Interviewer: The design is a nanobody against the thiosulfate sulfurtransferase GlpE from Psychromonas.

The target sequence is: MSTFKLIEIAETKQRLQSEEAILVDTRDQQSFAADHVKGAFNLNNDTLKEFVDAVEFETPVFVVCYHGNSSKGVAQYLAEQGYEDTYSVEGGMTLWRELFPVESEAKL

The starting nanobody is: QLQLVESGGGLVQAGGSLRLSCTASGSTGWMGWFRQGPGKEREFVAYILVELGFTYYADSVKGRFTISRDNAKNTLYLQMNSLKSEDTAVYYCAASIGSYWDSNVWGKGTRVTVSS

Predicted structure:
């Protein structure tokens, strides 16, 4: 069955801390650099090959976007490529950064 | 600056068809359609990952709507068939800039009204 599941932010955070899993962030590079979840992979056309080469199909993949709009399609795409445990994170980074700490790429 | 220009909205009878267009001023990582009906929040309709050609549809439109793209014209289409009154909404084109997969740019919308 090649489909994704929905998941809430708090559960996503719990699973990232307790399992070998990866959070995928589909936002543009500037938004990602400004704030992101520690360890998130910034997935786009330029980084897709790197992701597929590095992340095994058995690894749970949680997909977050800006508001939760496009992450469903990306999660479905990854499921159809062979990823066995994929999720779309409800609320996106807009909600995540209000609930939990995030990282920035530049600290000057 | 990426700009999106929608067209093709109008009044149509239930059961009818309508084709929406959206032209982008530059390259995009994905393009898609969203809609906002009276008194409702904006909702996802369909999208395409541009380079991969992967399409994804909301359950409410599967089998009735088809998204497609003319790469030479940077134009996204939404063919809407078997229209129902609940399809009445302002339809927004959305796109990501460059190679990114999330929307940062929205069109101004085109109104679709489905009469019974």
């Amino acid at each position: 069955m090649s489909t994704f599941k929905l998941i809430e932010i708090a559960e996503t955070k719990q699973r990232l801390q307790s399992e070998e899993a990866i959070l995928v962030d589909t936002r543009d590079q500037q938004s990602f650099a400004a704030d992101h979840v520690k360890g998130a992979f910034n997935l786009n056309n330029d980084t897709l090959k790197e992701f597929v080469d590095a992340v095994e199909f058995e690894t749970p993949v949680f997909v977050v976007c800006y508001h939760g709009n496009s992450s469903k399609g990306v999660a479905q795409y990854l499921a159809e490529q062979g990823y066995e445990d994929t999720y779309s994170v409800e609320g996106g980074m807009t909600l995540w950064r209000e609930l939990f700490p995030v990282e920035s790429e530049a600290k000057l | 600056q990426l700009q999106l220009v929608e067209s093709g909205g109008g009044l149509v009878q239930a059961g009818g068809s309508l084709r929406l267009s959206c032209t982008a001023s530059g390259s995009t990582g994905w393009m898609g359609w969203f809609r906002q009906g009276p008194g409702k929040e904006r909702e996802f309709v369909a999208y395409i990952l541009v380079e991969l050609g992967f399409t994804y549809y909301a359950d409410s439109v599967k089998g009735r709507f088809t998204i497609s793209r003319d790469n030479a014209k940077n134009t996204l289409y939404l063919q809407m068939n078997s229209l129902k009154s609940e399809d009445t909404a302002v339809y927004y084109c959305a796109a990501s800039i460059g190679s990114y997969w999330d929307s940062n740019v929205w069109g101004k919308g085109t109104r679709v009204t489905v009469s019974s």

How does it sit on the target?

Designer: All structures and binding effects here are computed estimates, untested by experiment. Numbering runs sequentially along each chain, with no antibody scheme.

The binder's Tyr47, Leu52, Phe54 and Tyr56 lie along a target helix spanning Asn69 to Glu80. In the nanobody's third binding loop, Trp101 rests among target residues including Leu43, Leu48 and Val74, while its neighbors meet the more polar surface around Asp28, Asp46 and Tyr66. This is our first parent sequence, and a variant replaces it only by doing better.

Interviewer: What happens with lysine in place of Phe54 and glutamine in place of Ser99?

Designer: The pair is predicted to diminish binding. In the parent sequence, Phe54 lies against the target's Gln76, Tyr77 and Glu80, and Ser99 hydrogen-bonds to its Asn45 and Asp46. The variant has no reliable modeled placement, so its contacts are unknown. Trading a flat ring for a flexible, charged chain may cost packing, but either substitution could be responsible.

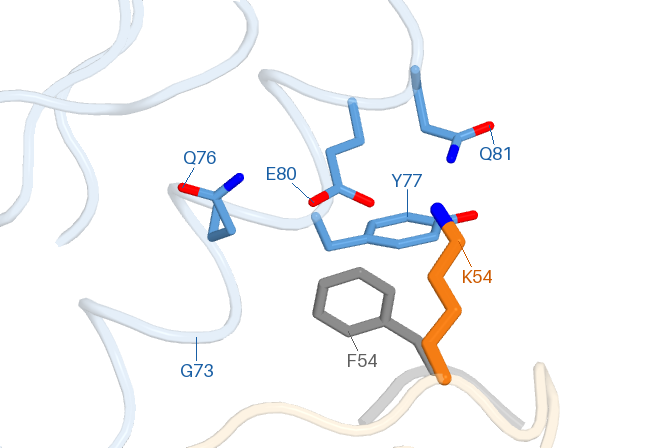
Lysine (orange) in place of Phe54 (gray), overlaid on the parent's pose, with target residues including Gln76, Tyr77 and Glu80 in blue. These views use one predicted model apiece and draw its polar contacts as dashes; the discussion ignores those that don't recur across predictions.

Interviewer: And leucine in place of Phe54, alone?

Designer: Predicted affinity falls, and the binding arrangement is uncertain. Leucine keeps the position hydrophobic, which suggests that the target surface around Tyr77 prefers the broader face of an aromatic ring.

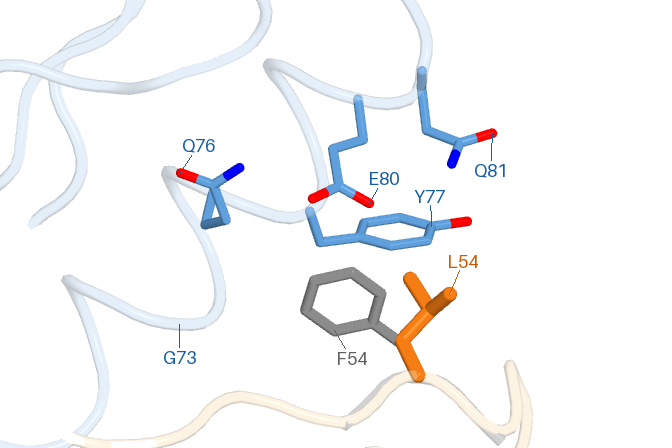
Leucine in place of Phe54, overlaid on the parent's pose beside target Gln76, Tyr77 and Glu80.

Interviewer: How about methionine in place of Leu52 with arginine in place of Tyr100?

Designer: That variant comes out behind in the prediction. Leu52 makes hydrophobic contact with the target's Leu48 and Tyr77. Tyr100 leans on its Asp28, Gln29 and Asn44, hydrogen-bonding to Gln29. Neither new side chain can be located dependably, and the trial cannot separate their effects.

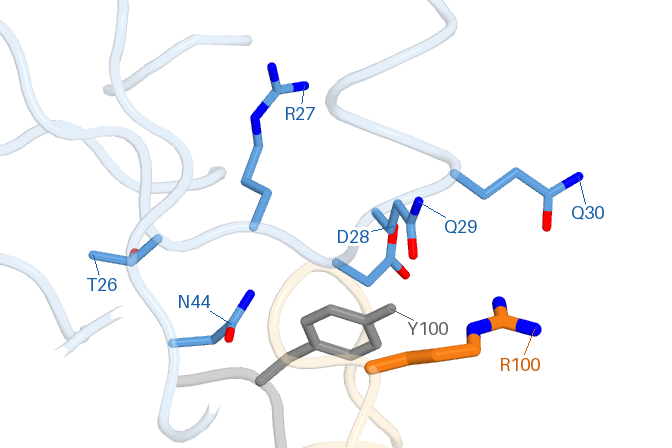
Arginine in place of Tyr100, overlaid on the parent's pose beside target Asp28, Gln29 and Asn44.

Interviewer: What does isoleucine in place of Asp102 do?

Designer: It is predicted to diminish binding. Asp102 hydrogen-bonds to the target's Ser70 and the backbone of its Tyr66. The variant's geometry is unresolved, but a hydrocarbon side chain cannot make those bonds, so it would probably leave polar groups without a partner.

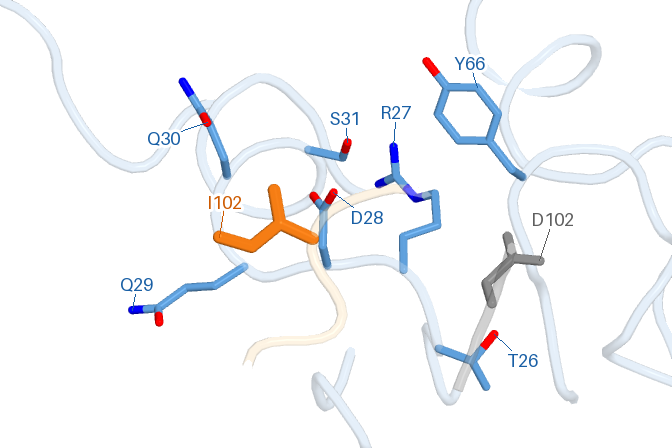
Isoleucine in place of Asp102, overlaid on the parent's pose beside target Thr26, Arg27 and Tyr66.

Interviewer: And arginine in place of Ser99?

Designer: Predicted affinity is essentially unchanged, so the parent sequence keeps serine. Arginine preserves the backbone hydrogen bond to the target's Asn45 and forms a salt bridge with Asp46 where serine has a hydrogen bond. Meanwhile, the binder's Trp101 loses contact with target Tyr77. The gain and loss may cancel.

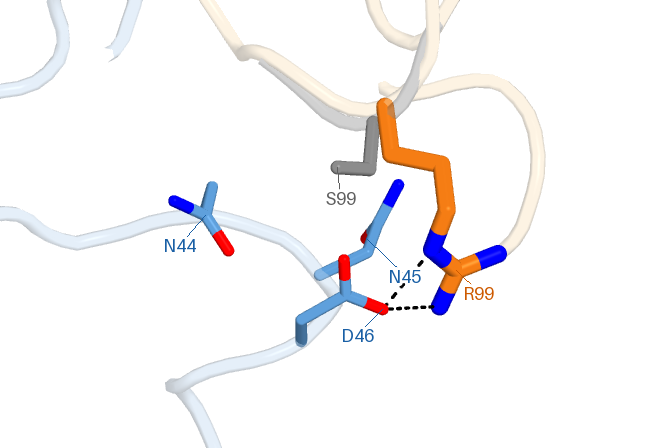
Arginine in place of Ser99, with target Asn44, Asn45 and Asp46.

Interviewer: What about glycine in place of Tyr100?

Designer: Predicted affinity rises sharply, and this becomes the parent sequence. Tyrosine's packing and its hydrogen bond to target Gln29 disappear, and glycine only grazes the target's Thr26, Arg27, Asp28 and Asn44. The binder's Ser99 and Trp101 also lose hydrogen bonds to target Asn45.

These contacts do not explain the gain. Possibly the bulky ring crowds the interface, or glycine, which can adopt backbone angles unfavorable to other residues, lets the loop settle with less strain.

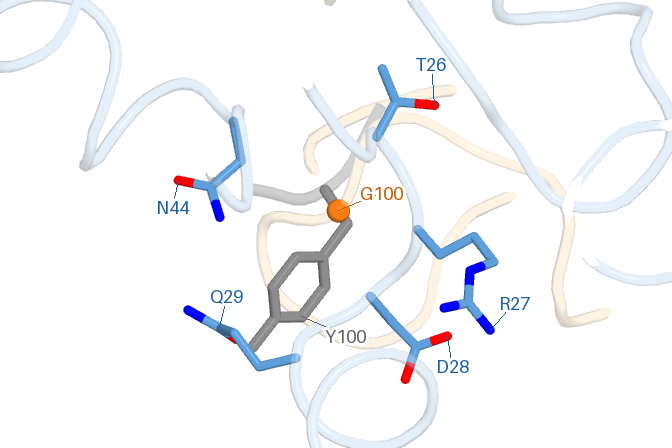
Glycine in place of Tyr100, with target Thr26 through Gln29 and Asn44.

Interviewer: On that parent sequence, how does aspartate in place of Tyr56 fare?

Designer: It comes out far behind in the prediction, with no trustworthy placement. Tyr56 covers the target's Phe4, Lys72, Gly73 and Gln76. A negative charge might seem suited to the lysine, but aspartate probably cannot replace a ring that spans this whole patch.

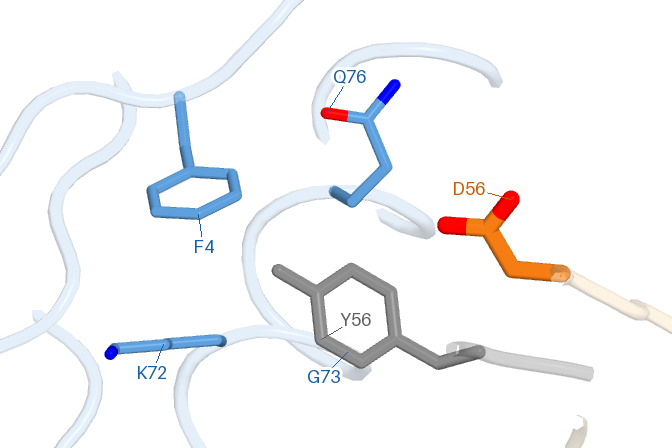
Aspartate in place of Tyr56, with target Phe4, Lys72, Gly73 and Gln76.

Interviewer: What follows from valine in place of Tyr47 and threonine in place of Ser99?

Designer: Together they are predicted to diminish binding greatly. Tyr47 sits against the target helix and hydrogen-bonds to the backbone at Ser70, Gly73 and Val74, while Ser99 bonds to target Asp46. Threonine retains a hydroxyl, whereas valine has neither tyrosine's hydroxyl nor its reach. That makes valine the likelier cause, though it is not isolated and the new contacts are uncertain.

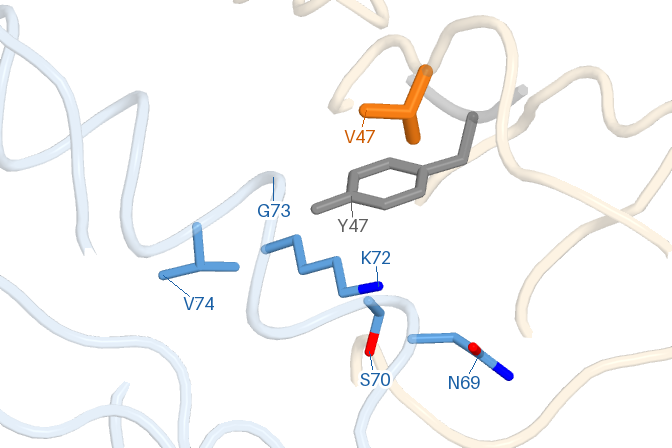
Valine in place of Tyr47, with target Ser70, Gly73 and Val74.

Interviewer: And lysine in place of Leu52 with threonine in place of Ile97?

Designer: Predicted affinity falls steeply, and no convincing complex emerges. Ile97 only brushes target Asp28, while Leu52 rests on target Leu48 and Tyr77. A charge on that hydrophobic patch could be costly, although threonine might also disturb its own loop.

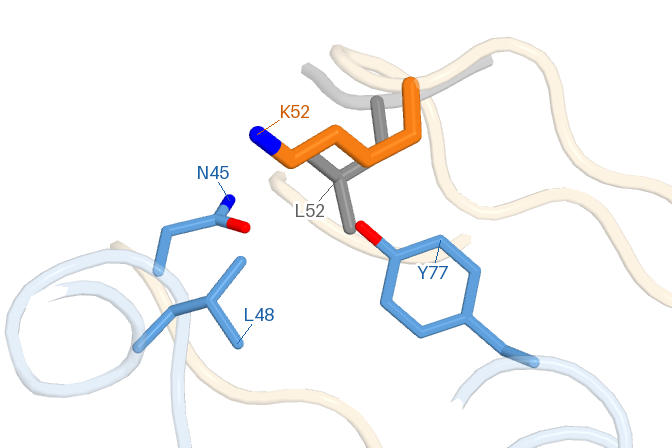
Lysine in place of Leu52, with target Asn45, Leu48 and Tyr77.

Interviewer: What about aspartate in place of Ser99?

Designer: This one is predicted to diminish binding severely. Serine's hydrogen-bond partner is the target's Asp46, so the substitution would bring two negative charges together. Without a dependable structure, repulsion remains an inference, but it fits the earlier tolerance of positively charged arginine.

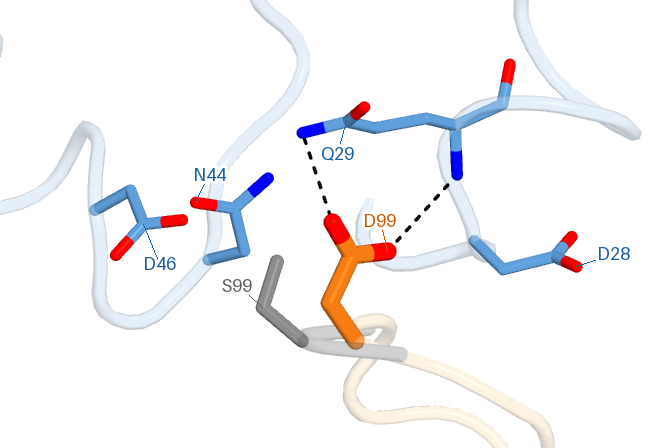
Aspartate in place of Ser99, with target Asp28, Asn44 and Asp46.

Interviewer: How does threonine in place of Tyr56 do?

Designer: There is a large fall in predicted affinity, and the binder's position is unclear. Threonine offers a hydroxyl, but its short, branched side chain is unlikely to stretch from the target's Phe4 to Gln76 as tyrosine does.

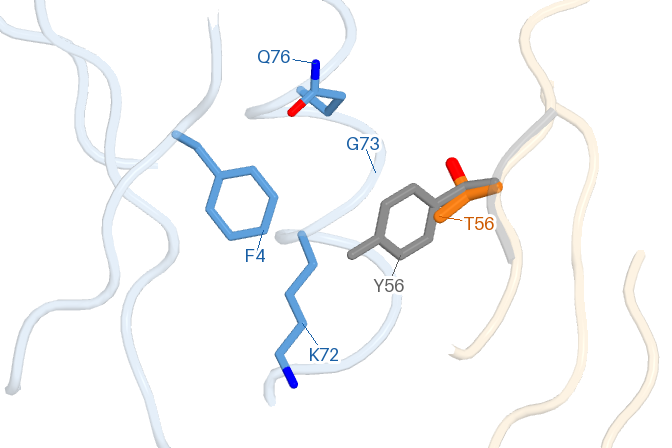
Threonine in place of Tyr56, overlaid on the parent's pose beside target Phe4, Lys72 and Gln76.

Interviewer: And glycine in place of Asp102?

Designer: The prediction puts it far behind, without a settled binding arrangement. Glycine removes the side chain that touches target Tyr66 and hydrogen-bonds to its backbone and to Ser70. Unlike the tyrosine formerly at binder position 100, this side chain appears to anchor the loop.

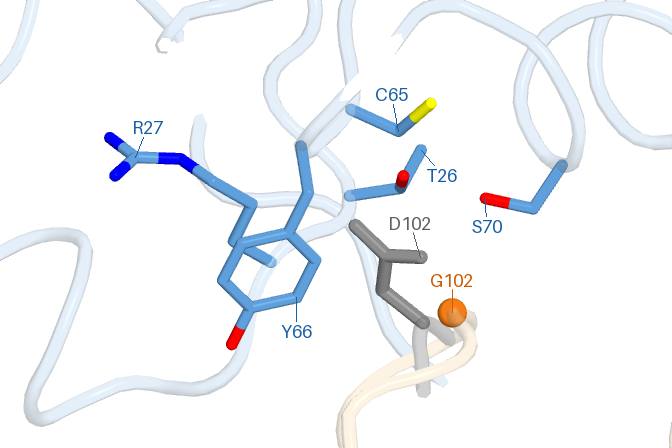
Glycine in place of Asp102, with target Cys65, Tyr66 and Ser70.

Interviewer: What about serine in place of Asp102?

Designer: Predicted affinity falls. Serine still touches target Tyr66, but it hydrogen-bonds to Thr26 instead of Tyr66 and Ser70. Elsewhere, the binder's Trp101 gains a hydrogen bond to target Asn45, Glu51 loses one, and Phe54 loses contact with target Gly73. A small polar group seems only a partial substitute for the carboxylate.

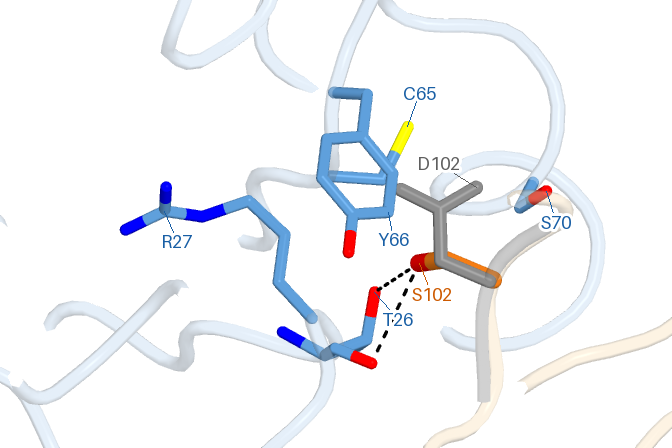
Serine in place of Asp102, with target Thr26, Tyr66 and Ser70.

Interviewer: What happens with tyrosine in place of Asn104?

Designer: It is predicted to diminish binding substantially. Asparagine's compact amide hydrogen-bonds to the target's Asp28. The much larger tyrosine may break that bond or crowd the loop, but the variant is modeled too uncertainly to say which.

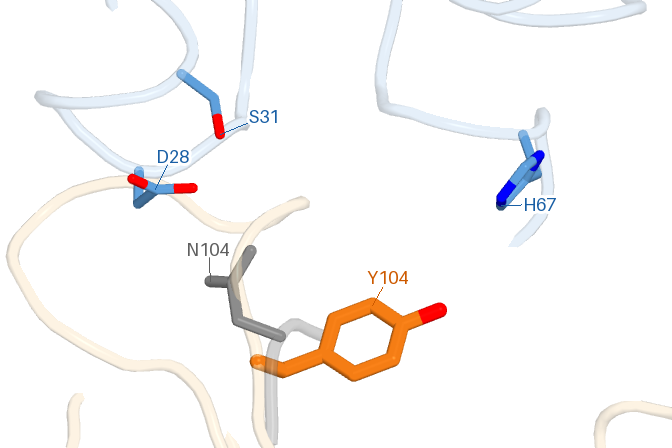
Tyrosine in place of Asn104, overlaid on the parent's pose beside target Asp28, Ser31 and His67.

Interviewer: And histidine in place of Tyr56?

Designer: Histidine comes out far behind in the prediction, with no reliable contacts to inspect. It is aromatic, but smaller and more polar than tyrosine. Taken with aspartate and threonine, it suggests that the patch between the target's Phe4 and Gln76 needs a large ring.

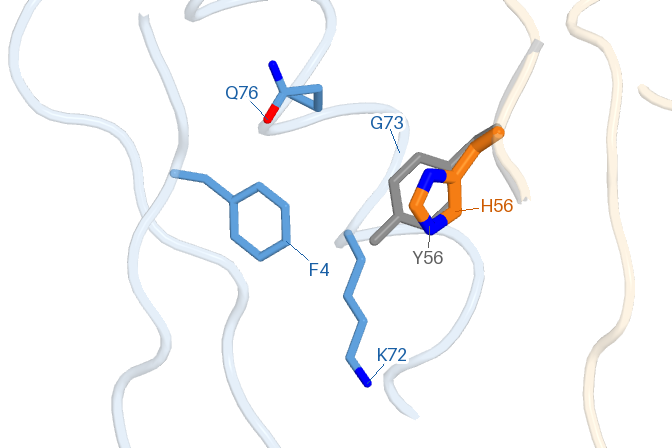
Histidine in place of Tyr56, overlaid on the parent's pose beside target Phe4, Lys72 and Gln76.

Interviewer: How about leucine in place of Trp30 with proline in place of Ser103?

Designer: The pair is predicted to boost binding, and both join Gly100 in the parent sequence. Trp30 rests against target Ser70, which leucine only skims. Ser103 has no consistent target contact, and proline just brushes that same serine. The binder's Asp102, however, gains contact with target Arg27.

Proline restricts the backbone and may hold the loop in a useful shape, while the smaller leucine may give it room. Neither can be credited alone.

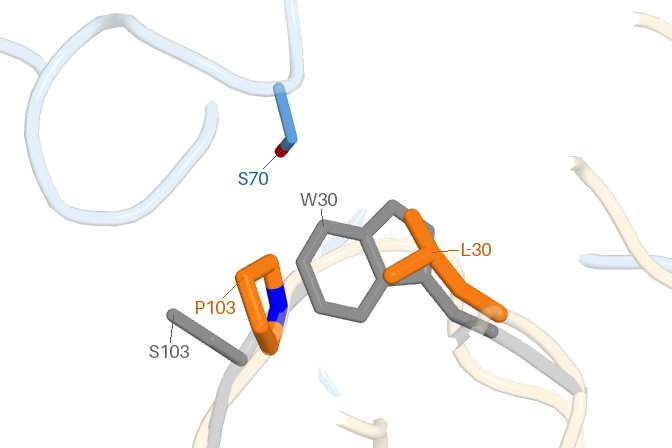
Leucine in place of Trp30 and proline in place of Ser103, with target Ser70.

Interviewer: What does leucine in place of Trp101 do?

Designer: Predicted affinity falls. Tryptophan contacts the target's Leu43, Asn44, Asn45, Leu48 and Val74, and of these leucine reaches only Asn44 and Val74. The backbone hydrogen bonds to target Thr26 and Ser70 survive, and the binder's Ser99 gains contact with Asn45, but that apparently cannot compensate for an underfilled site.

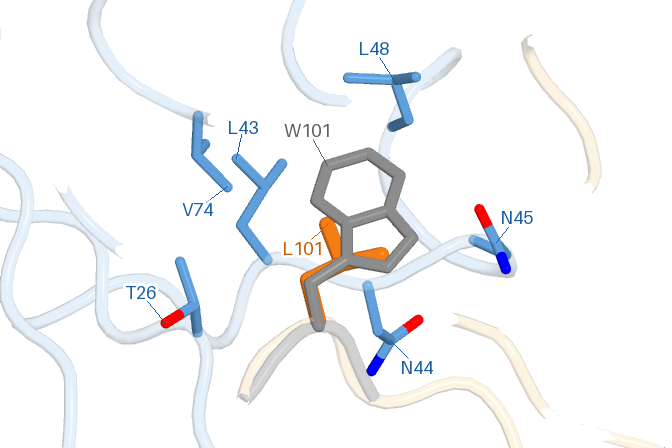
Leucine in place of Trp101, with target Leu43, Asn44, Leu48 and Val74.

Interviewer: And glutamate in place of Asp102?

Designer: It comes out behind in the prediction. Glutamate keeps the charge, the hydrogen bonds to target Tyr66 and Ser70, and the contact with Arg27, but no longer touches Cys65. The binder's Phe34 gains contact with target Asn69. These small shifts explain little, though the longer side chain may fit less comfortably.

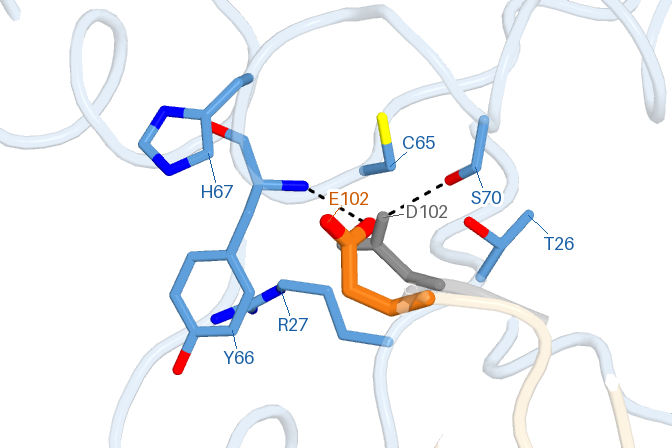
Glutamate in place of Asp102, with target Arg27, Cys65, Tyr66 and Ser70.

Interviewer: What about histidine in place of Glu51 with asparagine in place of Trp101?

Designer: Predicted affinity falls a long way, and the complex is poorly defined. Glu51 lies against target Asn45, while Trp101 fills the site around target Leu43, Leu48 and Val74. Small, polar asparagine plausibly suits that site even less than leucine does, but histidine may share the blame.

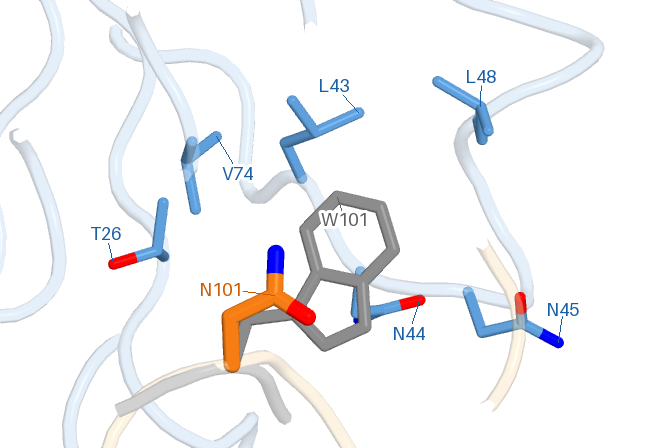
Asparagine in place of Trp101, overlaid on the parent's pose beside target Leu43, Leu48 and Val74.

Interviewer: Which design is best overall?

Designer: The one with leucine in place of Trp30, glycine in place of Tyr100 and proline in place of Ser103. It comes out far ahead of the start in the prediction, with a confidently modeled interface.

Its sequence is: QLQLVESGGGLVQAGGSLRLSCTASGSTGLMGWFRQGPGKEREFVAYILVELGFTYYADSVKGRFTISRDNAKNTLYLQMNSLKSEDTAVYYCAASIGSGWDPNVWGKGTRVTVSS

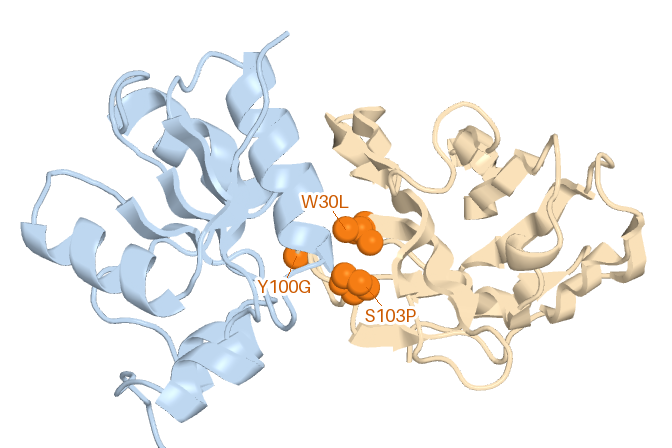
The final complex, with the target pale blue, the binder pale orange and side chains that differ from the start as orange spheres.

Interviewer: So what does this target want from a binder?

Designer: Along the target's helix, the predictions favor large aromatic side chains: Tyr47 reaching the helix backbone, Phe54 against target Tyr77, and Tyr56 beside target Phe4. Hydrophobic Leu52 adjoins them, although the evidence for it and Tyr47 comes from paired substitutions.

In the binder's third loop, they favor tryptophan at 101 to fill the site around target Leu48 and Val74, and aspartate specifically at 102 to bond with target Tyr66 and Ser70. Ser99 and Asn104 supply hydrogen bonds to the target's Asp46 and Asp28, respectively, and arginine is tolerated at 99 in the starting design. Around these anchors, the preference is for glycine at 100 and for Leu30 with Pro103, all of which make little direct contact and may help by shaping the loop.

The predictions argue against shrinking the aromatic anchors, changing the length or polarity of Asp102, putting a negative charge at 99, or placing a bulky tyrosine at 100 or 104.